Researcher: This site on chloramphenicol acetyltransferase from Methylophaga sets greasy helical side chains among lysines and arginines. A binder has to cover the former without burying the latter's charges unpaired.

The target is MLSLGDYLVKYKARQKNVRISSPKGIDHDCWLQLEEFSRLGDVIVDQSSPVTEKLRIGAYSYIRSYSKLLGIAEIGRYCSIGRNVTLGLPPRNHPVDWVSTSTQFSRQYTHQLAPTVIGHDVWVGNNAVVMAGLTIGHGAIIGCDAVVTKDVLPYEIVAGNPARSIRFRFDKAIIEQLLASKWWDYDKHELEKLDFQDIIHFTQNIWKLNQKAQFSLIEIKGKRVSFG

The starting minibinder is SQLEKDIEEFARWVNKNASEMEKNGIDKVKLPNDSDDDDDDEDDREYYRSMINSVMMFPGKSYEEILEELRRSILEEYRRLQ

Modelled complex:
């Protein structure tokens, strides 16, 4: 059940074209920076394990409901994060080298976790798990039900448990051109002049664009929305 | 304060939509920056309808009654979070 304060958050976010289905899942200690046209379903956001200063989510990225964002520092633009996905699942929460793994005998156990970073144009299939402390490269694809235990390279496709490389989306030269172009930083209407179905046409003509994206930004801090 | 201004703006929006729903039917709620995007995971229209119905409880609440309810509830909630 959403509170009236949750509805105020939804209302204010929507004024900048940011849609948040269920703000109650955002811990009150979180600091989020959301670009225009990003969307959060009914998700859990936790910035305490590991502690992250803030979470940035880029324009036109969506995270479907029942997903968890745990210690995430960044999610880039144009990402498609499926339903029931866990990003930032902590590995080794229990001591494997002590006599017992039980929390009854391991209250002094600590483990350092690094923040998780998701690049631009990343597609994460439903039910996938990405372990904490990883970098998921721009344009990567993570298959449904995958368990990702290592960094994923730009434009790499991984699947399975544990996830393994299936292939890259394009040959190395094309990937290098896409990365160098930083196409996700151009104005969307300018990008729409290019043919996204034709990779050769796209890479040959991306250099002709010069208008950069100017997305509005909102901040959510202490469950209060402000406009940046 | 900006929070109180946001609550007043929100109350005016709630009041306007409650009047439209009472007058023209529940399907007439117009969302902020409304679009024809039908995303199954983002049923914002139903969320807002449910909230407006909850705040109204019955037809006939005045703008002032809506504002006071929103102000009291939201300010109390945010005070607890401090």
């Amino acid at each position: 059940m959403l509170s009236l304060g949750d509805y105020l958050v939804k209302y204010k976010a929507r004024q900048k074209n940011v849609r948040i289905s269920s703000p109650k899942g955002i811990d009150h200690d979180c600091w989020l920076q959301l670009e225009e046209f990003s969307r959060l379903g009914d998700v859990i956001v936790d910035q305490s394990s590991p502690v992250t200063e803030k979470l940035r989510i880029g324009a036109y990225s969506y995270i479907r409901s029942y997903s968890k964002l745990l210690g995430i520092a960044e999610i880039g633009r144009y990402c498609s994060i499926g339903r029931n996905v866990t990003l930032g699942l902590p590995p080794r929460n229990h001591p494997v080298d002590w006599v017992s793994t039980s929390t009854q005998f391991s209250r002094q156990y600590t483990h350092q976790l690094a923040p998780t970073v998701i690049g631009h144009d990343v597609w994460v299939g439903n039910n996938a798990v990405v372990m904490a402390g990883l970098t998921i490269g721009h344009g990567a694809i993570i298959g449904c039900d995958a368990v990702v235990t290592k960094d994923v390279l730009p434009y790499e496709i991984v699947a399975g448990n544990p996830a393994r490389s299936i292939r890259f989306r394009f040959d190395k030269a094309i990937i290098e051109q896409l990365l160098a172009s930083k196409w996700w930083d151009y104005d969307k209407h300018e990008l729409e002049k290019l043919d996204f179905q034709d990779i050769i046409h796209f890479t040959q003509n991306i250099w002709k664009l010069n208008q950069k994206a100017q997305f509005s930004l909102i901040e959510i801090k202490g469950k209060r929305v402000s406009f940046g | 304060s900006q929070l109180e201004k946001d609550i007043e703006e929100f109350a005016r929006w709630v009041n306007k939509n409650a009047s439209e729903m009472e007058k023209n039917g529940i399907d007439k709620v117009k969302l902020p920056n409304d679009s024809d995007d039908d995303d199954d995971d983002e049923d914002d229209r139903e969320y807002y309808r449910s909230m407006i119905n909850s705040v109204m409880m019955f037809p006939g609440k005045s703008y002032e009654e809506i504002l006071e309810e929103l102000r009291r509830s939201i300010l109390e909630e945010y005070r607890r979070l401090q």

How do they meet?

Modeller: All structures and outcomes here are computed, and none is measured. The binder's three helices surround the target's helical stretch from L4 to Q15, and a binder loop runs past target R14.

Researcher: The first trial makes I7→F, F10→W and I74→Y in the binder. What happens?

Modeller: Predicted binding is much weaker. Binder F10 rests against target Y7, L8 and Y11, I74 against L4, G5 and L8, and I7 grazes L8. Larger rings may crowd this patch, but the variant cannot be placed reliably, so its contacts are unknown. The start remains the working design.

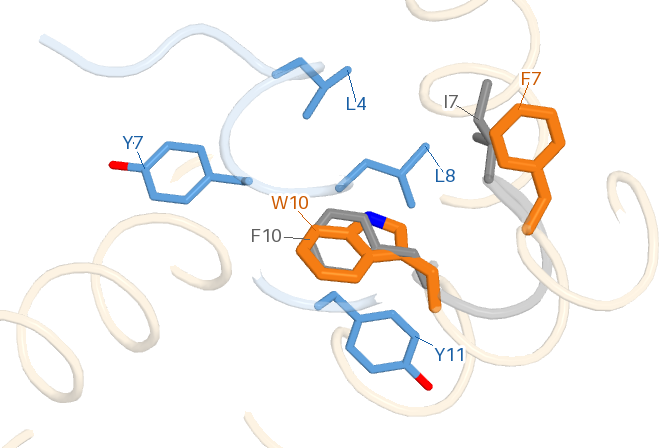
Binder F10→W and I7→F near target L4, Y7, L8 and Y11, with old side chains gray, new ones orange and target residues blue. In every panel, a dashed line is a polar contact in that particular model; the description keeps to bonds found in a majority of the models.

Researcher: What about P32→N, E42→Y and E77→F?

Modeller: Predicted affinity is about unchanged, so they are not kept. Binder N32 loses proline's grip on target Y11 and R14, while Y42 gains contact with target R39, L40 and the I63 backbone. In the third helix, F77 escapes a like charge, target D6, but trades hydrogen bonds to target S3 and G5 for packing. Gains and losses may cancel.

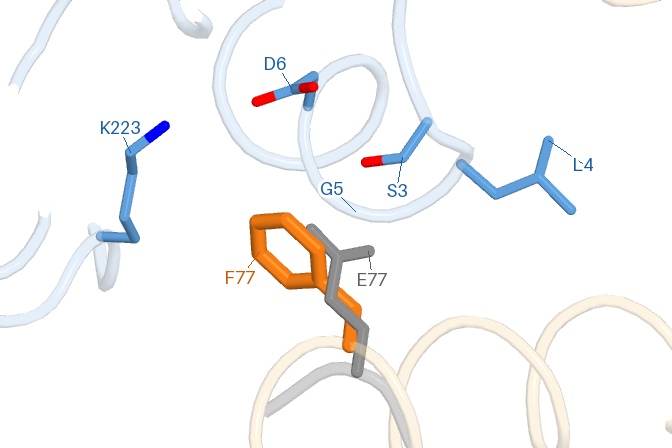
Binder E77→F beside target S3, G5, D6 and K223.

Researcher: And D6→N alone?

Modeller: It is predicted to destabilize the complex severely, and is dropped. Binder D6, in the first helix, forms a salt bridge with target K12. Asparagine is similar in size but neutral, so the charge probably matters, although the variant's placement is uncertain.

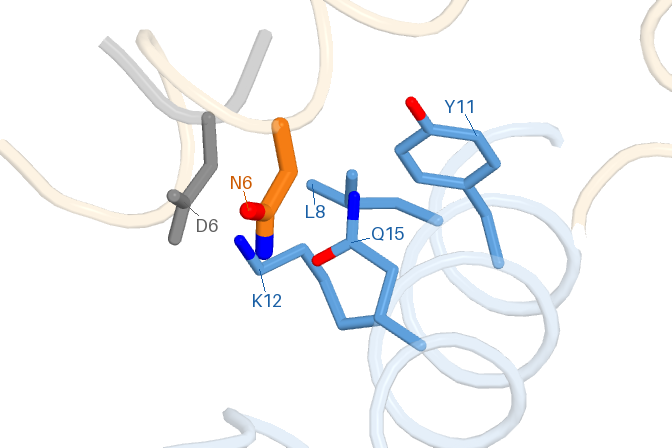
Binder D6→N near target L8, Y11, K12 and Q15, with the variant overlaid on the earlier pose.

Researcher: How do D44→E, L70→E and I74→T fare?

Modeller: This variant is far less likely to bind, by the model, and is discarded without a dependable structure. Binder D44 pairs with target K10 and R14, and glutamate keeps that charge at a longer reach. Binder L70 and I74 cover target L4, which polar replacements plausibly suit poorly.

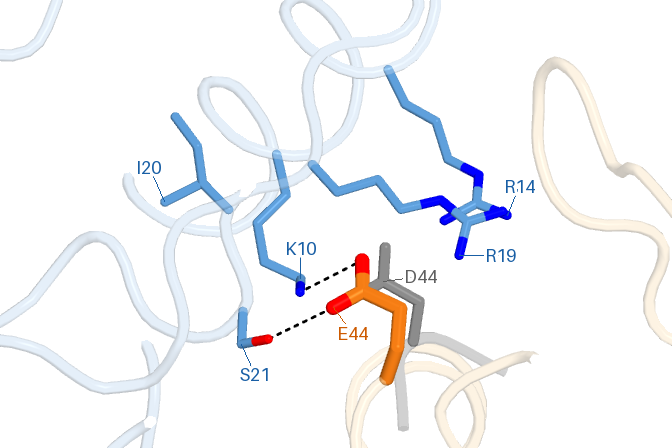
Binder D44→E near target K10, R14 and R19.

Researcher: What follows from E9→I, D37→W and M51→L?

Modeller: Predicted affinity decreases sharply, and the working design stands. Isoleucine cannot reproduce binder E9's salt bridge to target K12 or its hydrogen bond to Q15. Binder D37 skims target R19 and R39, and M51 touches target L4 and Y7. The new arrangement is unresolved, and no single mutation can be blamed.

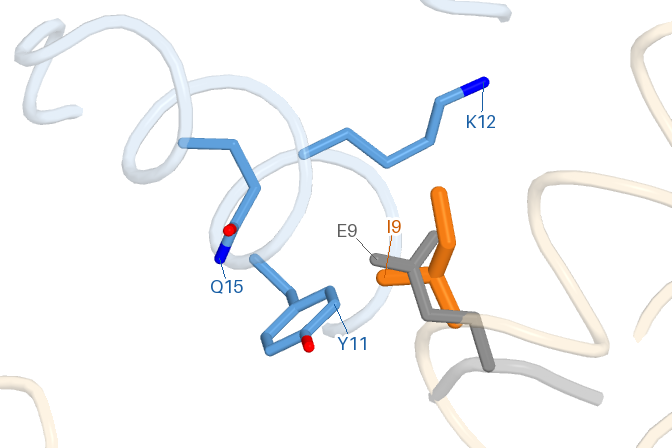
Binder E9→I beside target Y11, K12 and Q15.

Researcher: Suppose the mutations are D39→N, L70→D and S73→G.

Modeller: They are predicted to weaken binding greatly, and are set aside. Binder D39 has no lasting contact, but L70 and S73 both lie against target L4. A charge beside that leucine could be costly, as could a helix-loosening glycine, though no trustworthy structure confirms either.

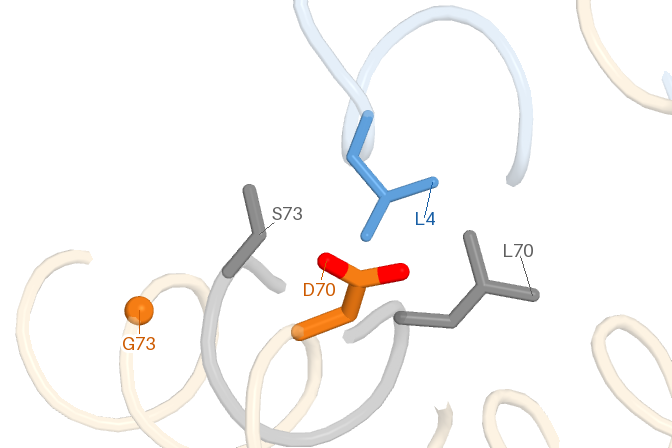
Binder L70→D and S73→G around target L4.

Researcher: What does F10→V do by itself?

Modeller: Predicted binding is far weaker, so phenylalanine stays. Valine is also hydrophobic, but probably too short to span target Y7, L8 and Y11, and it favors helices less. The model finds no convincing way to dock this variant.

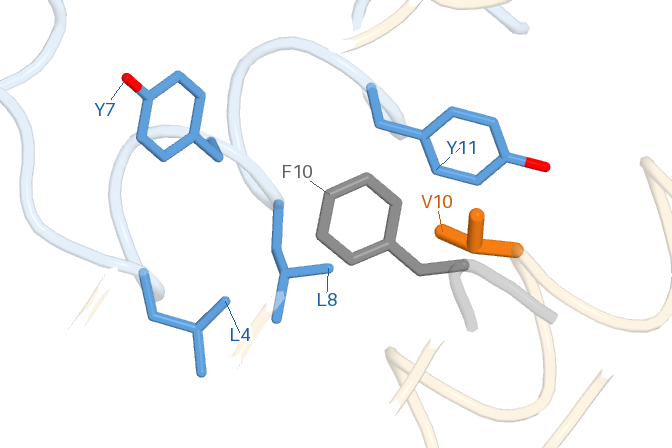
Binder F10→V facing target L4, Y7, L8 and Y11.

Researcher: How about D6→N with D39→F and E77→I?

Modeller: Predicted affinity decreases steeply, leaving the placement unclear and the working design unchanged. Binder position 6 loses its charge opposite target K12, and I77 cannot make glutamate's hydrogen bonds to target S3 and G5. Since D6→N alone has a similar effect, this says little about the other mutations.

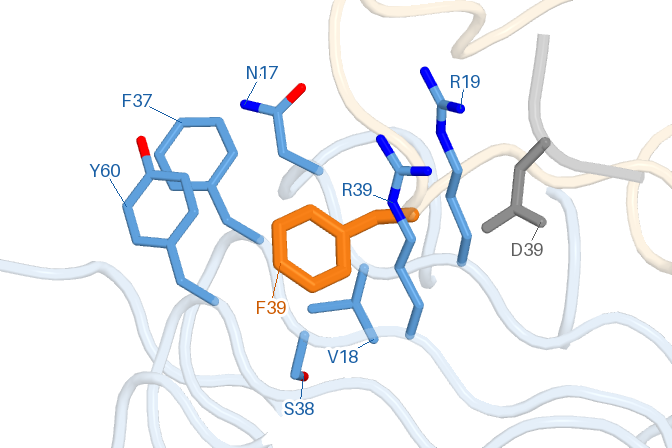
Binder D39→F near target N17, R19 and R39, with the variant overlaid on the earlier pose.

Researcher: And F10→N, E77→A and Y78→W?

Modeller: By the model, this design is much less likely to bind, and it is not kept. A small polar residue replaces binder F10, alanine removes E77's hydrogen bonding, and a bulkier ring replaces Y78 beside target K223 and R224. Given the valine result, losing F10 may be enough, but the new contacts are unknown.

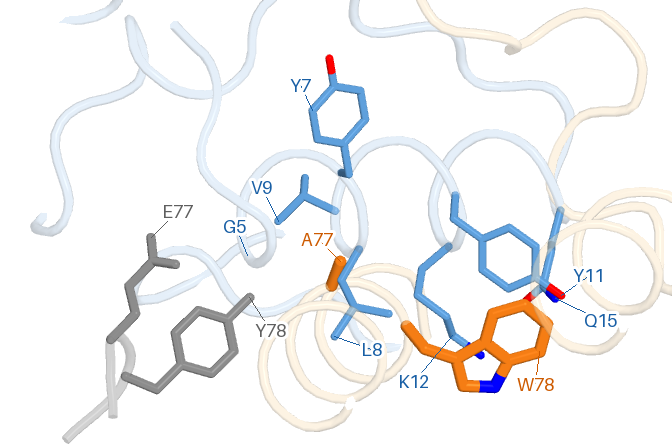
Binder Y78→W and E77→A near target G5, L8 and V9, with the variant overlaid on the earlier pose.

Researcher: What comes of E20→D, D40→E and Y78→D?

Modeller: Predicted binding is stronger, and this becomes the working design. Binder Y78 lay against target R224 and hydrogen-bonded to the K223 backbone, whereas D78 forms a salt bridge with R224. The binder shifts, its D43 gaining hydrogen bonds to target S65 and its D44 losing the bridge to target R14. Binder positions 20 and 40 make no steady contact, so the new charge pair is a plausible cause, though not an isolated one.

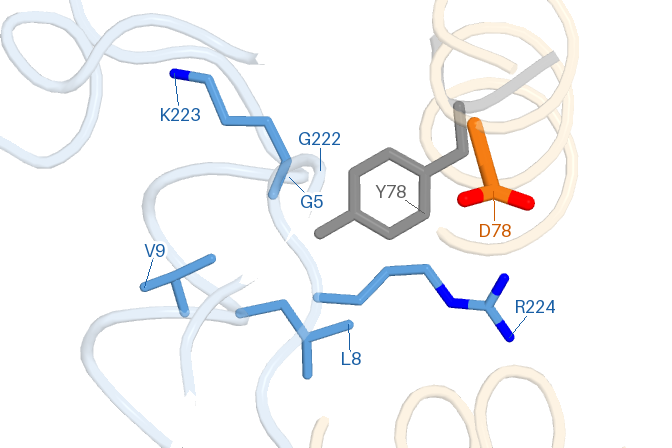
Binder Y78→D beside target G222, K223 and R224.

Researcher: From there, what do K16→E, Y47→D and P59→L do?

Modeller: Predicted affinity holds about level, so they are not carried forward. Binder Y47, in the second helix, now lies against target R14, R19 and I20, while D47 only brushes target Y7. Binder positions 16 and 59 stay clear of the target. The pose moves, with binder E40 replacing D41 as the partner of target R64.

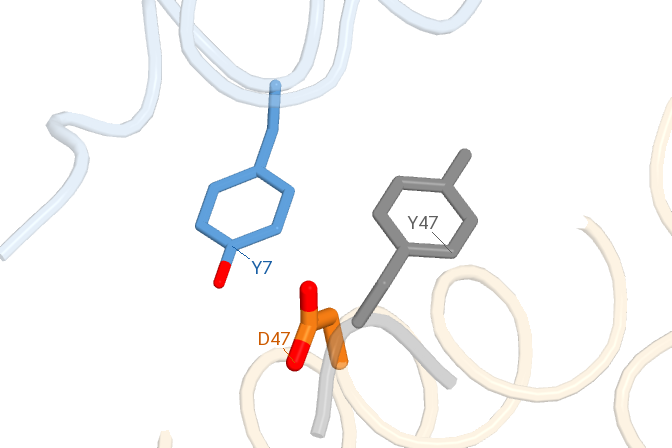
Binder Y47→D near target Y7, with the old binder overlaid on the new pose.

Researcher: And E22→L with Y47→D and P59→L?

Modeller: The set is predicted to stabilize the complex, and all three enter the working design. Binder D47 again gives up the ring's contacts, and binder N33 again gains hydrogen bonds with target R14 and R19. Only binder positions 16 and 22 differ from the previous trial, and neither steadily touches the target, so contacts do not explain the difference.

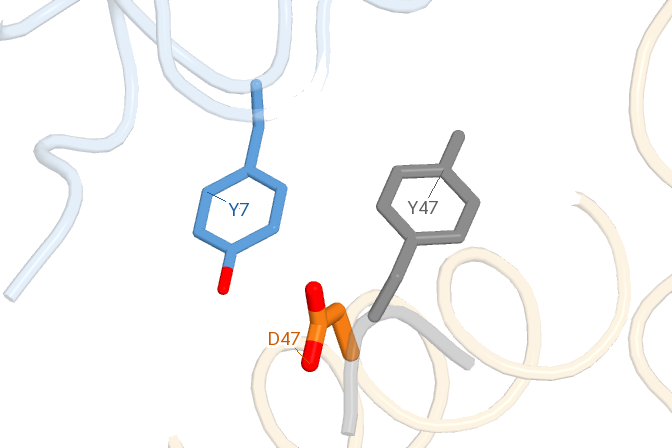
Binder Y47→D beside target Y7, with the old binder overlaid on the new pose.

Researcher: What about D34→W, Y48→D and L81→Q?

Modeller: Predicted binding is much the same, and the working design stays. Binder D48 swaps tyrosine's contacts with target Y7, K10 and Y11 for salt bridges to R14 and R19. Binder Q81 hydrogen-bonds to target H28 but leaves K223, and W34 finds no partner. As the pose shifts, binder L31 and P32 lose contacts, perhaps offsetting the new bridges.

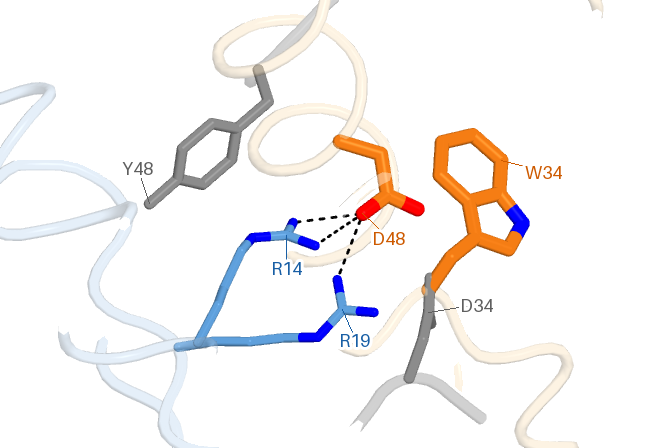
Binder Y48→D and D34→W near target R14 and R19, with the old binder overlaid on the new pose.

Researcher: Does I26→T alone matter?

Modeller: Predicted affinity hardly moves, and it is not adopted. Neither side chain at this binder loop position makes steady contact with the target.

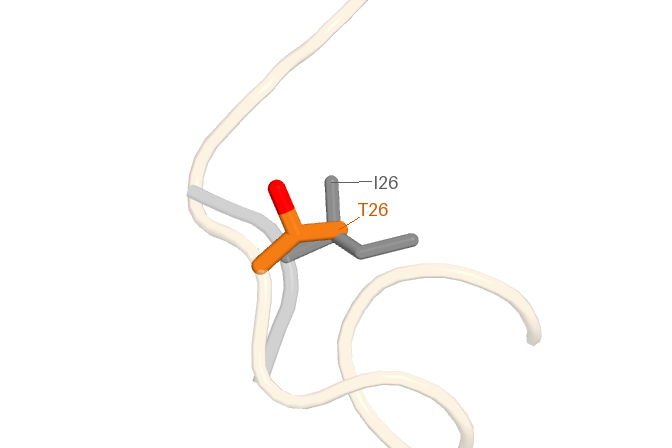
Binder I26→T, with no target residue close enough to draw.

Researcher: And M56→K?

Modeller: It is predicted to strengthen binding, and is kept. Neither residue at this second-helix position holds onto the target. Elsewhere, binder D37 gains salt bridges with target R19 and R39, and D38 with R14, while binder P32 and N33 lose hydrogen bonds. The effect seems indirect, and the contacts do not reveal how lysine causes it.

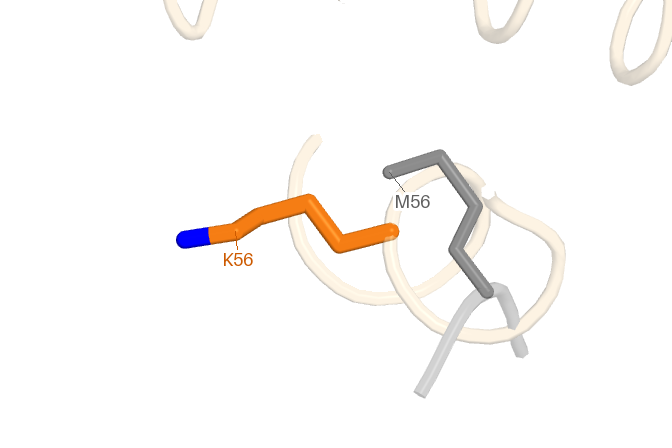
Binder M56→K, with the old binder overlaid on the new pose and no target residue close enough to draw.

Researcher: Which design is best overall?

Modeller: The one carrying E20→D, E22→L, D40→E, Y47→D, M56→K, P59→L and Y78→D. Its predicted binding is far stronger than the start's, with a confidently modelled interface.

Its sequence is SQLEKDIEEFARWVNKNASDMLKNGIDKVKLPNDSDDDDEDEDDREDYRSMINSVKMFLGKSYEEILEELRRSILEEDRRLQ

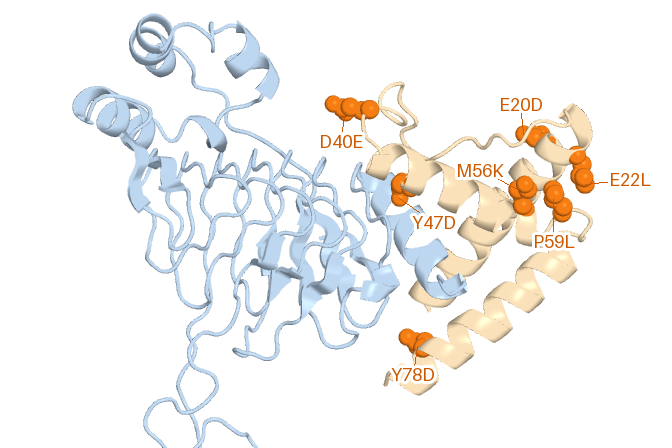
The final complex, with the target pale blue, the binder pale orange and side chains changed from the start as orange spheres.

Researcher: What does this target want from a binder?

Modeller: The predictions favor a fitted hydrophobic center bordered by acids. Binder F10 covers target Y7, L8 and Y11, while L70 and I74 cover target L4. Binder D6 and E9 pair with target K12, E77 with K223, and D78 with R224. In the final model, binder D37, D38, D41, D43, D44 and D47 meet target K10, R14, R19, R39, R64 and R83, although adding an acid does not always help.

The clearest things to avoid are shrinking binder F10 and neutralizing binder D6, each predicted to be very costly alone. The predictions also disfavor polar residues over target L4 and larger rings in the center, though that evidence comes only from combined mutations.